# Side-chain replacements in a minibinder against a Rhizobiaceae DUF4174 protein

The starting design was a helical, 66-residue minibinder modelled against a DUF4174 domain-containing protein from Rhizobiaceae. All structures and binding outcomes were computed, not measured.

Target sequence: MKKLLLAAALLLAWNTQGWSMDSLSHLTWKNRVLVVFGKTEDAKVQKQIETVREQEAELADRDMVVLHVTDNSVTPIFGSAGGLDAKTLTREAGANGKAFEAVLIGKDGGIKLRSDDVVGSVALFDLIDRMPMRQAGQK

Starting design: MMSPEELRAKIRRMILEYYRAALAGKPTAEENPKTFREIKAGLVQSGDIELIKLFIKLTSALESPQ

Structure prediction before any mutation:
Amino acid sequence: MKKLLLAAALLLAWNTQGWSMDSLSHLTWKNRVLVVFGKTEDAKVQKQIETVREQEAELADRDMVVLHVTDNSVTPIFGSAGGLDAKTLTREAGANGKAFEAVLIGKDGGIKLRSDDVVGSVALFDLIDRMPMRQAGQK
Amino acid sequence: MMSPEELRAKIRRMILEYYRAALAGKPTAEENPKTFREIKAGLVQSGDIELIKLFIKLTSALESPQ
């Protein structure tokens, strides 16, 4: 009984520290997620979305989902993900909610990159390509 | 009908096979989330802290840029 409670507490603590985001748990070990936080009119948000739309084949090759999150909406920019809440995602990612932020979540549910500047495609793909799962021929 | 010891052994096999499969380019993206959820549920049911530590270590390592 004590071991069961410790096991549940450890897995809960793992999830609440950003290693596995609860809202995105249905994507764990299926997709990597780039979450773009910021207002639609923000110049960095617009540039990040533009960069994503120029690189769809490379994103698909790496099992990416890209989400744009405002203070009240979640919009899939690439791929699909349903039933998401903007405030919940912002809290789970530890995002500020006021300024542009890009957050990459790995297939394990952990945060792998956090940036207050637009993430260029070369930097994004180079980071993913250094993961053992990617190097082993996994997407 | 599974004993606690049999459950722990099954979960350990699932974790290690998942790790080996991931390094070999499997499982497929469709099967991956189901297997992951099953392992997590079994870990909670087992209460085995050492298996949980193993799972966390292996899953984090697979997706950590080198």

Binder helix 3 supplied most of the interface. Its I49, I52, F55 and I56 covered target L6, A7, L11 and W14, while its E63 formed a salt bridge with target R32. Binder N32, F36 and T59 gathered around target W29, and the tail lay along target R130 to M133. Below, residues belong to the binder unless labelled as target residues.

## 1. Position 32

Replacing N with M at position 32 made predicted binding much stronger. Both side chains rested against target W29 from helix 2, but flexible, nonpolar methionine probably suited the indole ring better than a polar amide. E63 also gained contact with target W29 and M133. This variant became the best design so far.

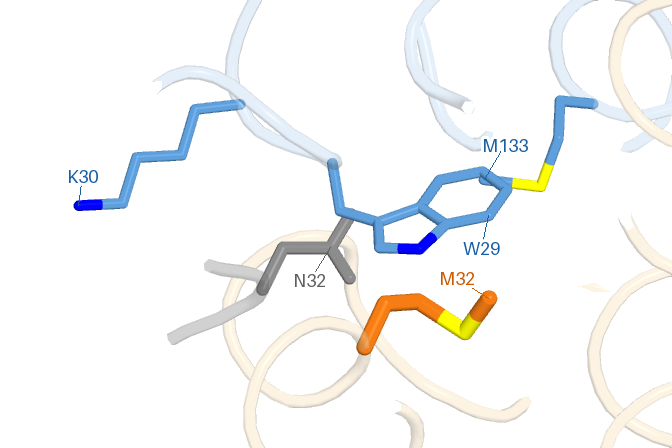
N (gray) to M (orange) at position 32, with target W29, K30 and M133 in blue. Each close-up shows one of several predicted models, with close polar atoms joined by dashes; a bond that most other predictions lack is treated as absent in the text.

## 2. Position 63

E to L at position 63 left the design far less likely to bind, by the model. Glutamate had paired with target R32 and hydrogen-bonded to the backbone of target K107. A leucine side chain can do neither, which may explain why the variant could not be placed reliably.

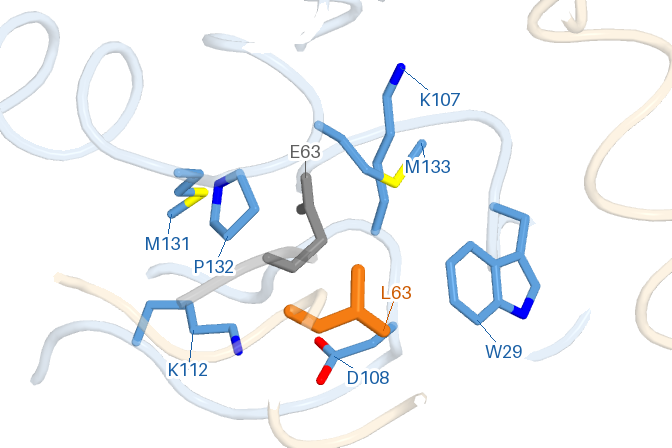
E to L at position 63, with target K107, D108, K112 and M131.

## 3. Positions 28, 32 and 45

T to Q at position 28, M to I at position 32 and Q to F at position 45 were together far inferior by the score. Isoleucine lost the contact with target W29 and only grazed target M133. The other positions had little contact before or after, making position 32 the likeliest cause, though it was not isolated.

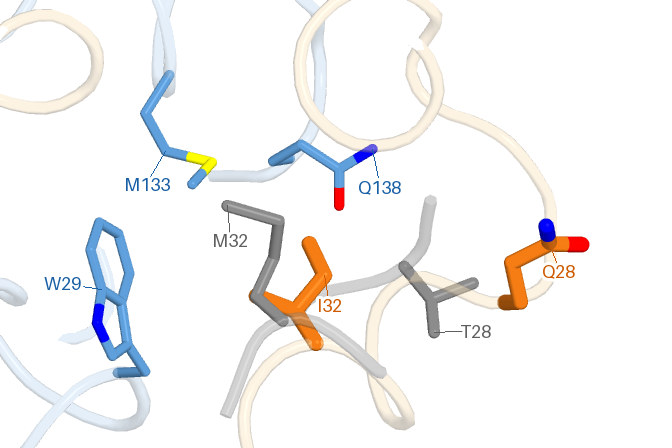
M to I at position 32 and T to Q at position 28, with target W29, M133 and Q138.

## 4. Positions 44 and 63

With V to A at position 44 and E to D at position 63, predicted binding was weaker. Position 44 remained peripheral. Aspartate kept the salt bridge to target R32 but no longer lay against target W29, G106, D108 or M133, suggesting that length mattered as well as charge.

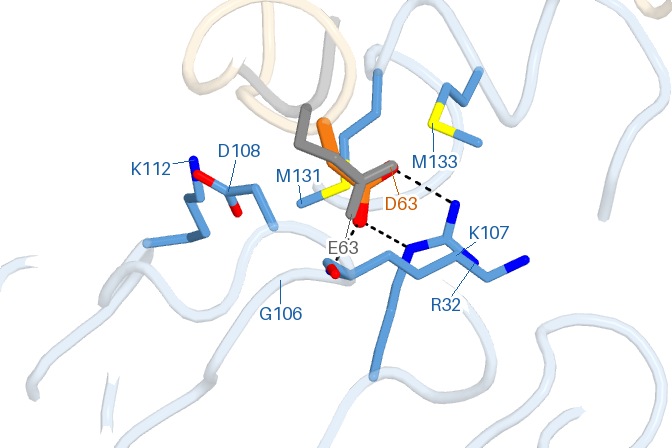
E to D at position 63, with target R32, K107 and M131.

## 5. Positions 22, 52 and 56

Combining A to W at position 22, I to V at position 52 and I to L at position 56 was predicted to weaken binding greatly. No reliable complex emerged. The isoleucines had covered target A7, L11, W14 and W19, while A22 sat near target M133. Looser packing or crowding by tryptophan could have been responsible.

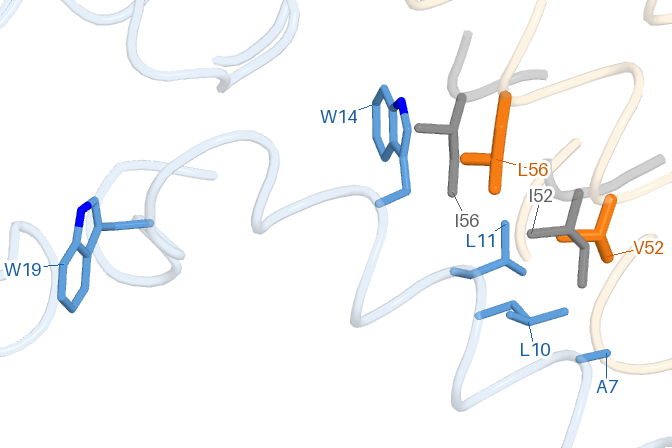
I to V at position 52 and I to L at position 56, with target A7, L11, W14 and W19.

## 6. Positions 26 and 32

The variant carrying K to Y at position 26 and M to L at position 32 was far inferior by the score. Leucine kept target W29 and added target M133, while tyrosine found no lasting partner. Backbone hydrogen bonds from G25 to target Q138 and from Q66 to target R130 disappeared, perhaps reflecting a shift in how the binder sat.

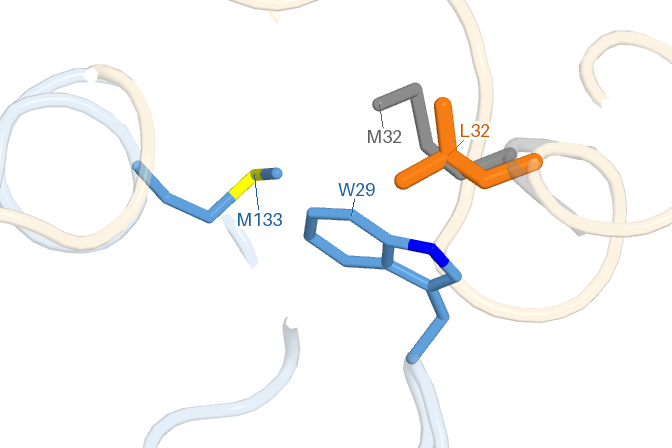
M to L at position 32, with target W29 and M133.

## 7. Positions 32, 33 and 63

M to K at position 32, P to I at position 33 and E to D at position 63 weakened predicted binding. Lysine still lay against target W29, but isoleucine only brushed it. Aspartate again held target R32 while covering less of the surrounding surface. New contacts from A29 to target W29 and K30 apparently did not compensate.

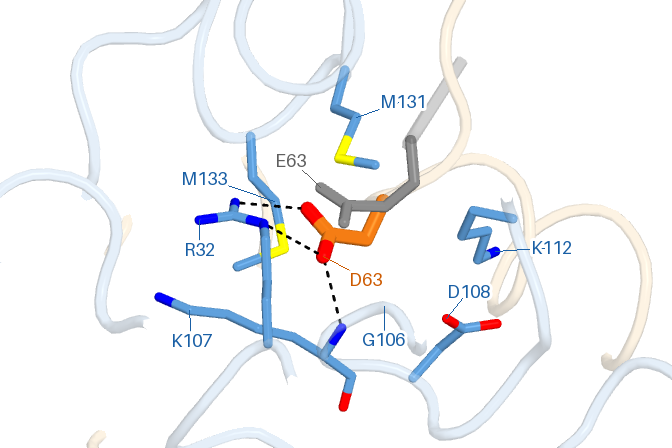
E to D at position 63, with target R32, K107 and M133.

## 8. Position 56

On its own, I to L at position 56 made the design less likely to bind, by the model. Leucine retained target W14 but lost target W19, and T59 also lost target W14. Because these isomers are similarly hydrophobic, the placement of the branch probably mattered.

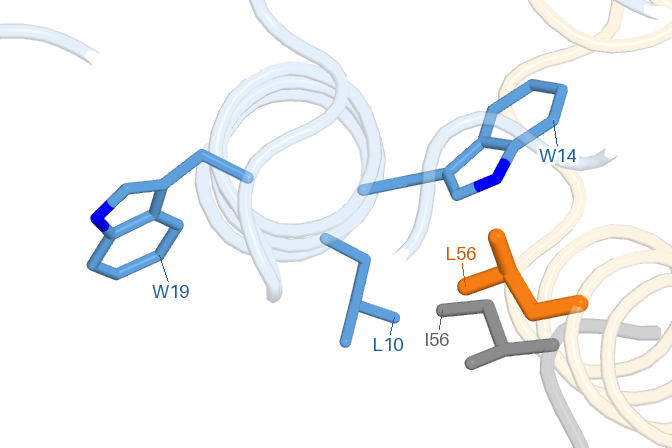
I to L at position 56, with target L10, W14 and W19.

## 9. Positions 36 and 65

F to W at position 36 and P to R at position 65 gave much weaker predicted binding, with no dependable placement. F36 had contacted target W14 and W29, and P65 had rested on target L127, R130 and M131. The larger ring may have fitted poorly, or arginine may have been repelled by target R130.

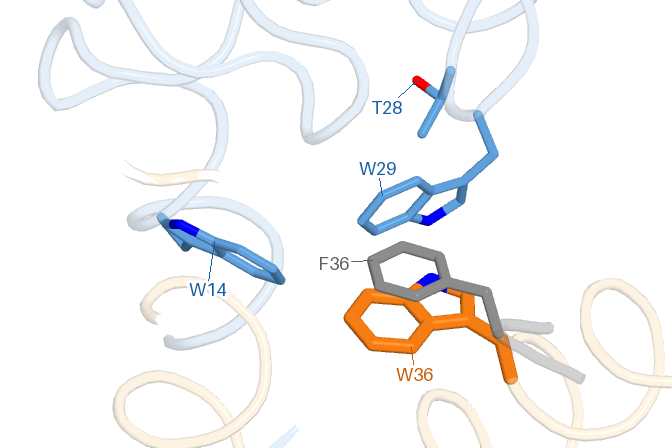
F to W at position 36, overlaid on the earlier pose, with target W14, T28 and W29.

## 10. Position 32

M to W at position 32 was inferior by the score. Tryptophan contacted target W29 and M133, but E63 lost target M133, T59 lost target W14, and G25 lost its hydrogen bond to target Q138. The rigid ring seemed to gain contact at the expense of other residues.

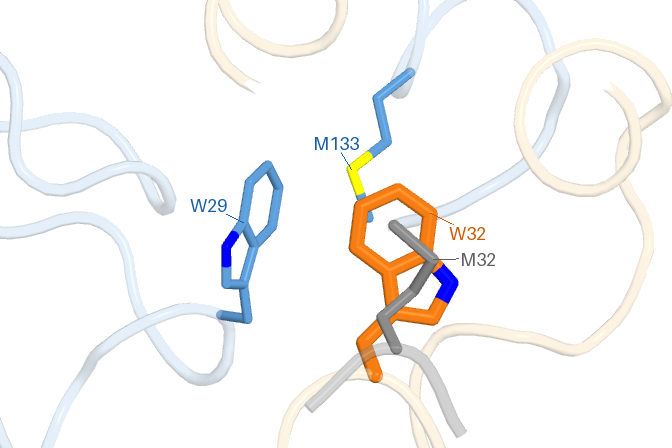
M to W at position 32, with target W29 and M133.

## 11. Positions 56, 63 and 64

I to Y at position 56, E to Y at position 63 and S to M at position 64 were predicted to weaken binding sharply. The resulting complex was too uncertain to interpret. Plausible causes included removing the charge facing target R32 and adding bulk beside target W14.

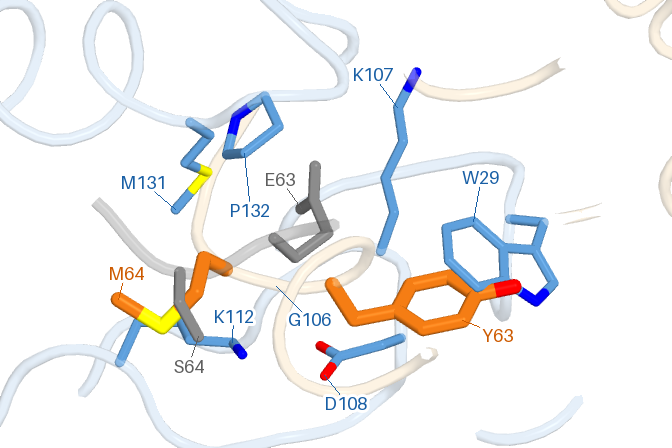
E to Y at position 63 and S to M at position 64, overlaid on the earlier pose, with target K107, K112 and M131.

## 12. Positions 23, 47 and 63

After L to P at position 23, G to K at position 47 and E to K at position 63, the design was far less likely to bind, by the model. It had no reliable binding geometry. Lysine reversed the charge that had paired with target R32, and proline may have disrupted helix 1.

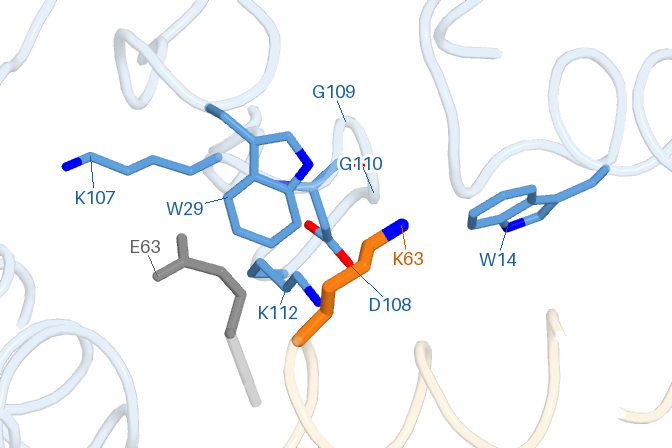
E to K at position 63, overlaid on the earlier pose, with target K107, D108 and K112.

## 13. Positions 33 and 36

P to Q at position 33 and F to D at position 36 gave much stronger predicted binding. Both old residues had made nonpolar contact with target W29. Glutamine now hydrogen-bonded to the backbone of target H26 and T28, while aspartate and Y18 each hydrogen-bonded to target W29. These polar contacts apparently outweighed reduced packing against target W14. Neither replacement was tested alone, and both were carried into the new best design so far.

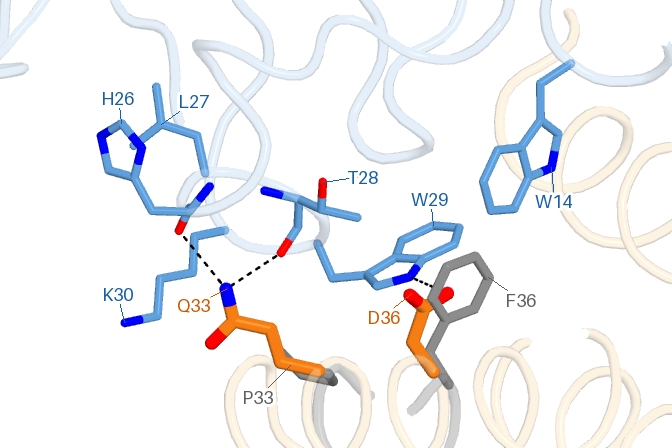
P to Q at position 33 and F to D at position 36, with target H26, T28, W29 and K30.

## 14. Positions 40, 60 and 66

K to V at position 40, S to T at position 60 and Q to W at position 66 were far inferior by the score, and the binder's placement became uncertain. K40 had lacked a steady partner, while S60 and Q66 had hydrogen-bonded through their backbones to target K112 and R130, respectively. Those contacts did not readily explain the loss.

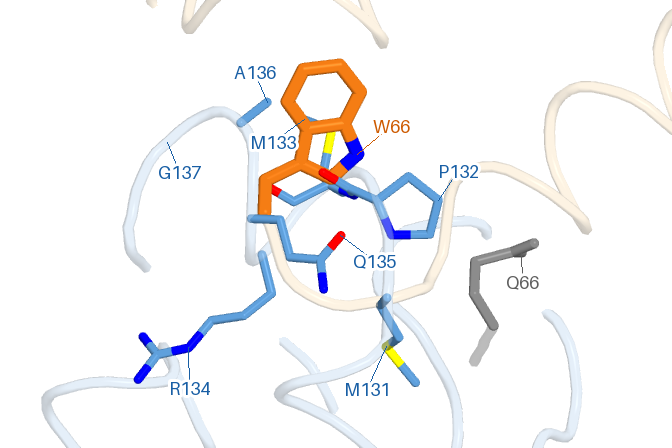
Q to W at position 66, overlaid on the earlier pose, with target M131, P132 and M133.

## 15. Positions 59 and 66

With T to D at position 59 and Q to E at position 66, predicted binding was much weaker. No trustworthy complex resulted. T59 had lain against target W29 and Q66 against target P132, so the cost of partly burying a new charge may have contributed.

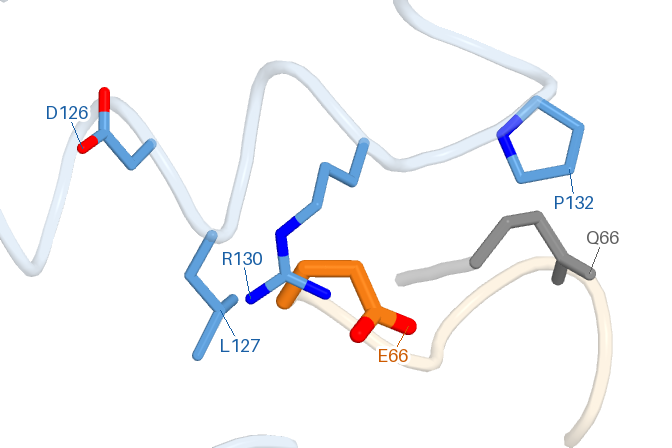
Q to E at position 66, overlaid on the earlier pose, with target D126, R130 and P132.

## 16. Positions 43 and 63

Pairing L to P at position 43 with E to L at position 63 was predicted to weaken binding greatly. As in variant 2, the acidic partner of target R32 was gone and the binder could not be positioned reliably. L43 had only skimmed target L10, but proline may have distorted helix 2.

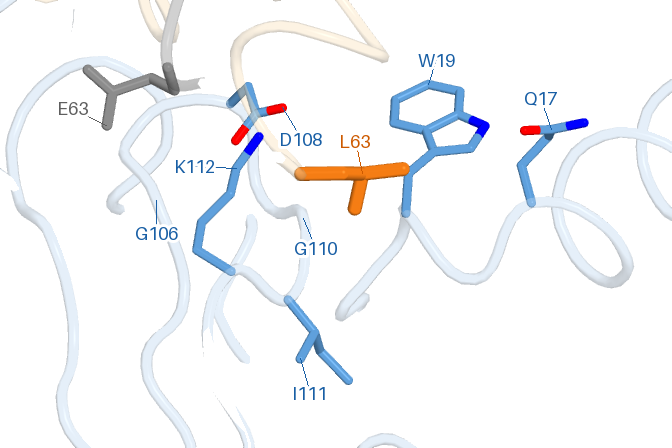
E to L at position 63, overlaid on the earlier pose, with target G106, D108 and K112.

## 17. Positions 18, 44 and 64

Y to F at position 18, V to A at position 44 and S to D at position 64 were together superior by the score. Phenylalanine traded a hydrogen bond to target W29 for packing, and alanine gave up contact with target L10. Aspartate formed a salt bridge with target K112, which serine had only brushed. That pairing plausibly helped, although its effect was not isolated. All three were kept in the new best design so far.

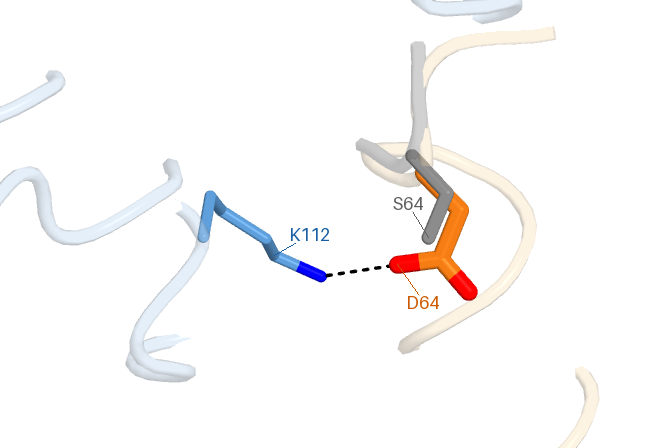
S to D at position 64, with target K112.

## 18. Positions 21, 22 and 62

A to L at positions 21 and 22, with L to I at position 62, made the design less likely to bind, by the model. L21 grazed target Q138, L22 reached target W29, and I62 preserved the contacts with target W29 and M133. However, P27 lost its hydrogen bond to target Q138 and F55 lost target W14, possibly offsetting the added packing.

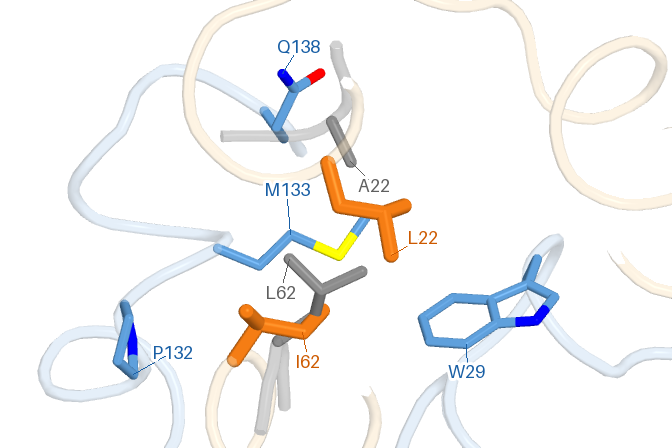
L to I at position 62 and A to L at position 22, with target W29, M133 and Q138.

## 19. Positions 18, 40 and 52

F to M at position 18, K to L at position 40 and I to V at position 52 greatly weakened predicted binding, leaving no dependable complex. F18 had contacted target W29, I52 had covered target A7, L10 and W14, and K40 had been marginal. Losing the aromatic ring or shortening the isoleucine may have loosened the fit.

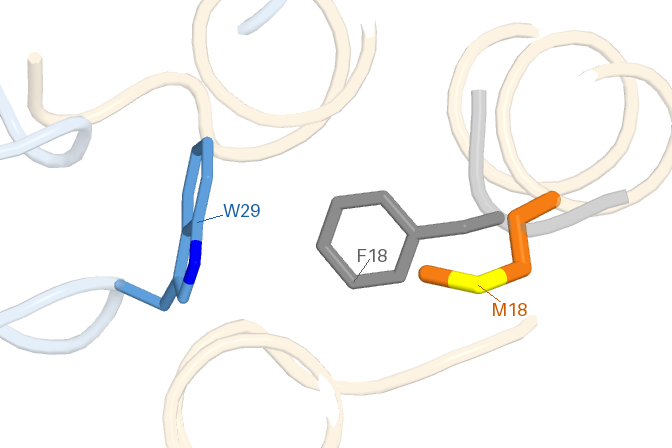
F to M at position 18, overlaid on the earlier pose, with target W29.

## The final design and what the target favors

Variant 17 was the best overall, with much stronger predicted binding than the start. It carried M32 from variant 1, Q33 and D36 from variant 13, and its own F18, A44 and D64.

Final design: MMSPEELRAKIRRMILEFYRAALAGKPTAEEMQKTDREIKAGLAQSGDIELIKLFIKLTSALEDPQ

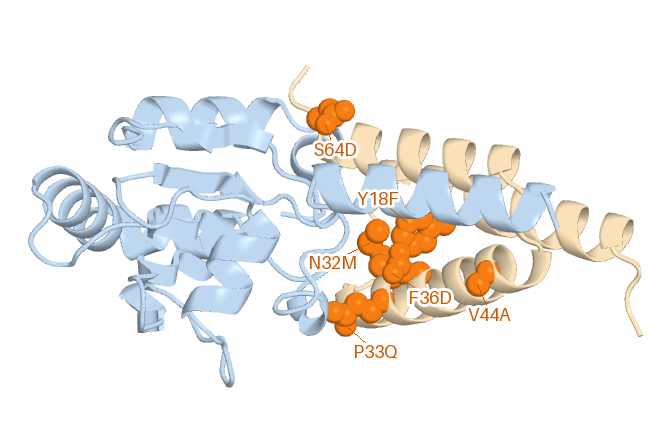
The final complex, with the target pale blue, the binder pale orange and side chains that differ from the start as orange spheres.

Around target W29, the predictions favored flexible, nonpolar methionine at position 32, an aromatic ring at 18, and hydrogen-bonding glutamine and aspartate at 33 and 36. Opposite target R32 and K112, they favored glutamate at 63 and aspartate at 64. Isoleucines at 52 and 56 suited the hydrophobic stretch from target A7 to W14. Only positions 32, 56 and 63 were changed alone, so the other preferences are less certain.

The predictions disfavored removing the charge at 63, substituting leucine at 56 and placing tryptophan at 32. More tentatively, they argued against shortening the side chains at 52 or 63, introducing prolines at 23 or 43, and altering the P65 and Q66 tail.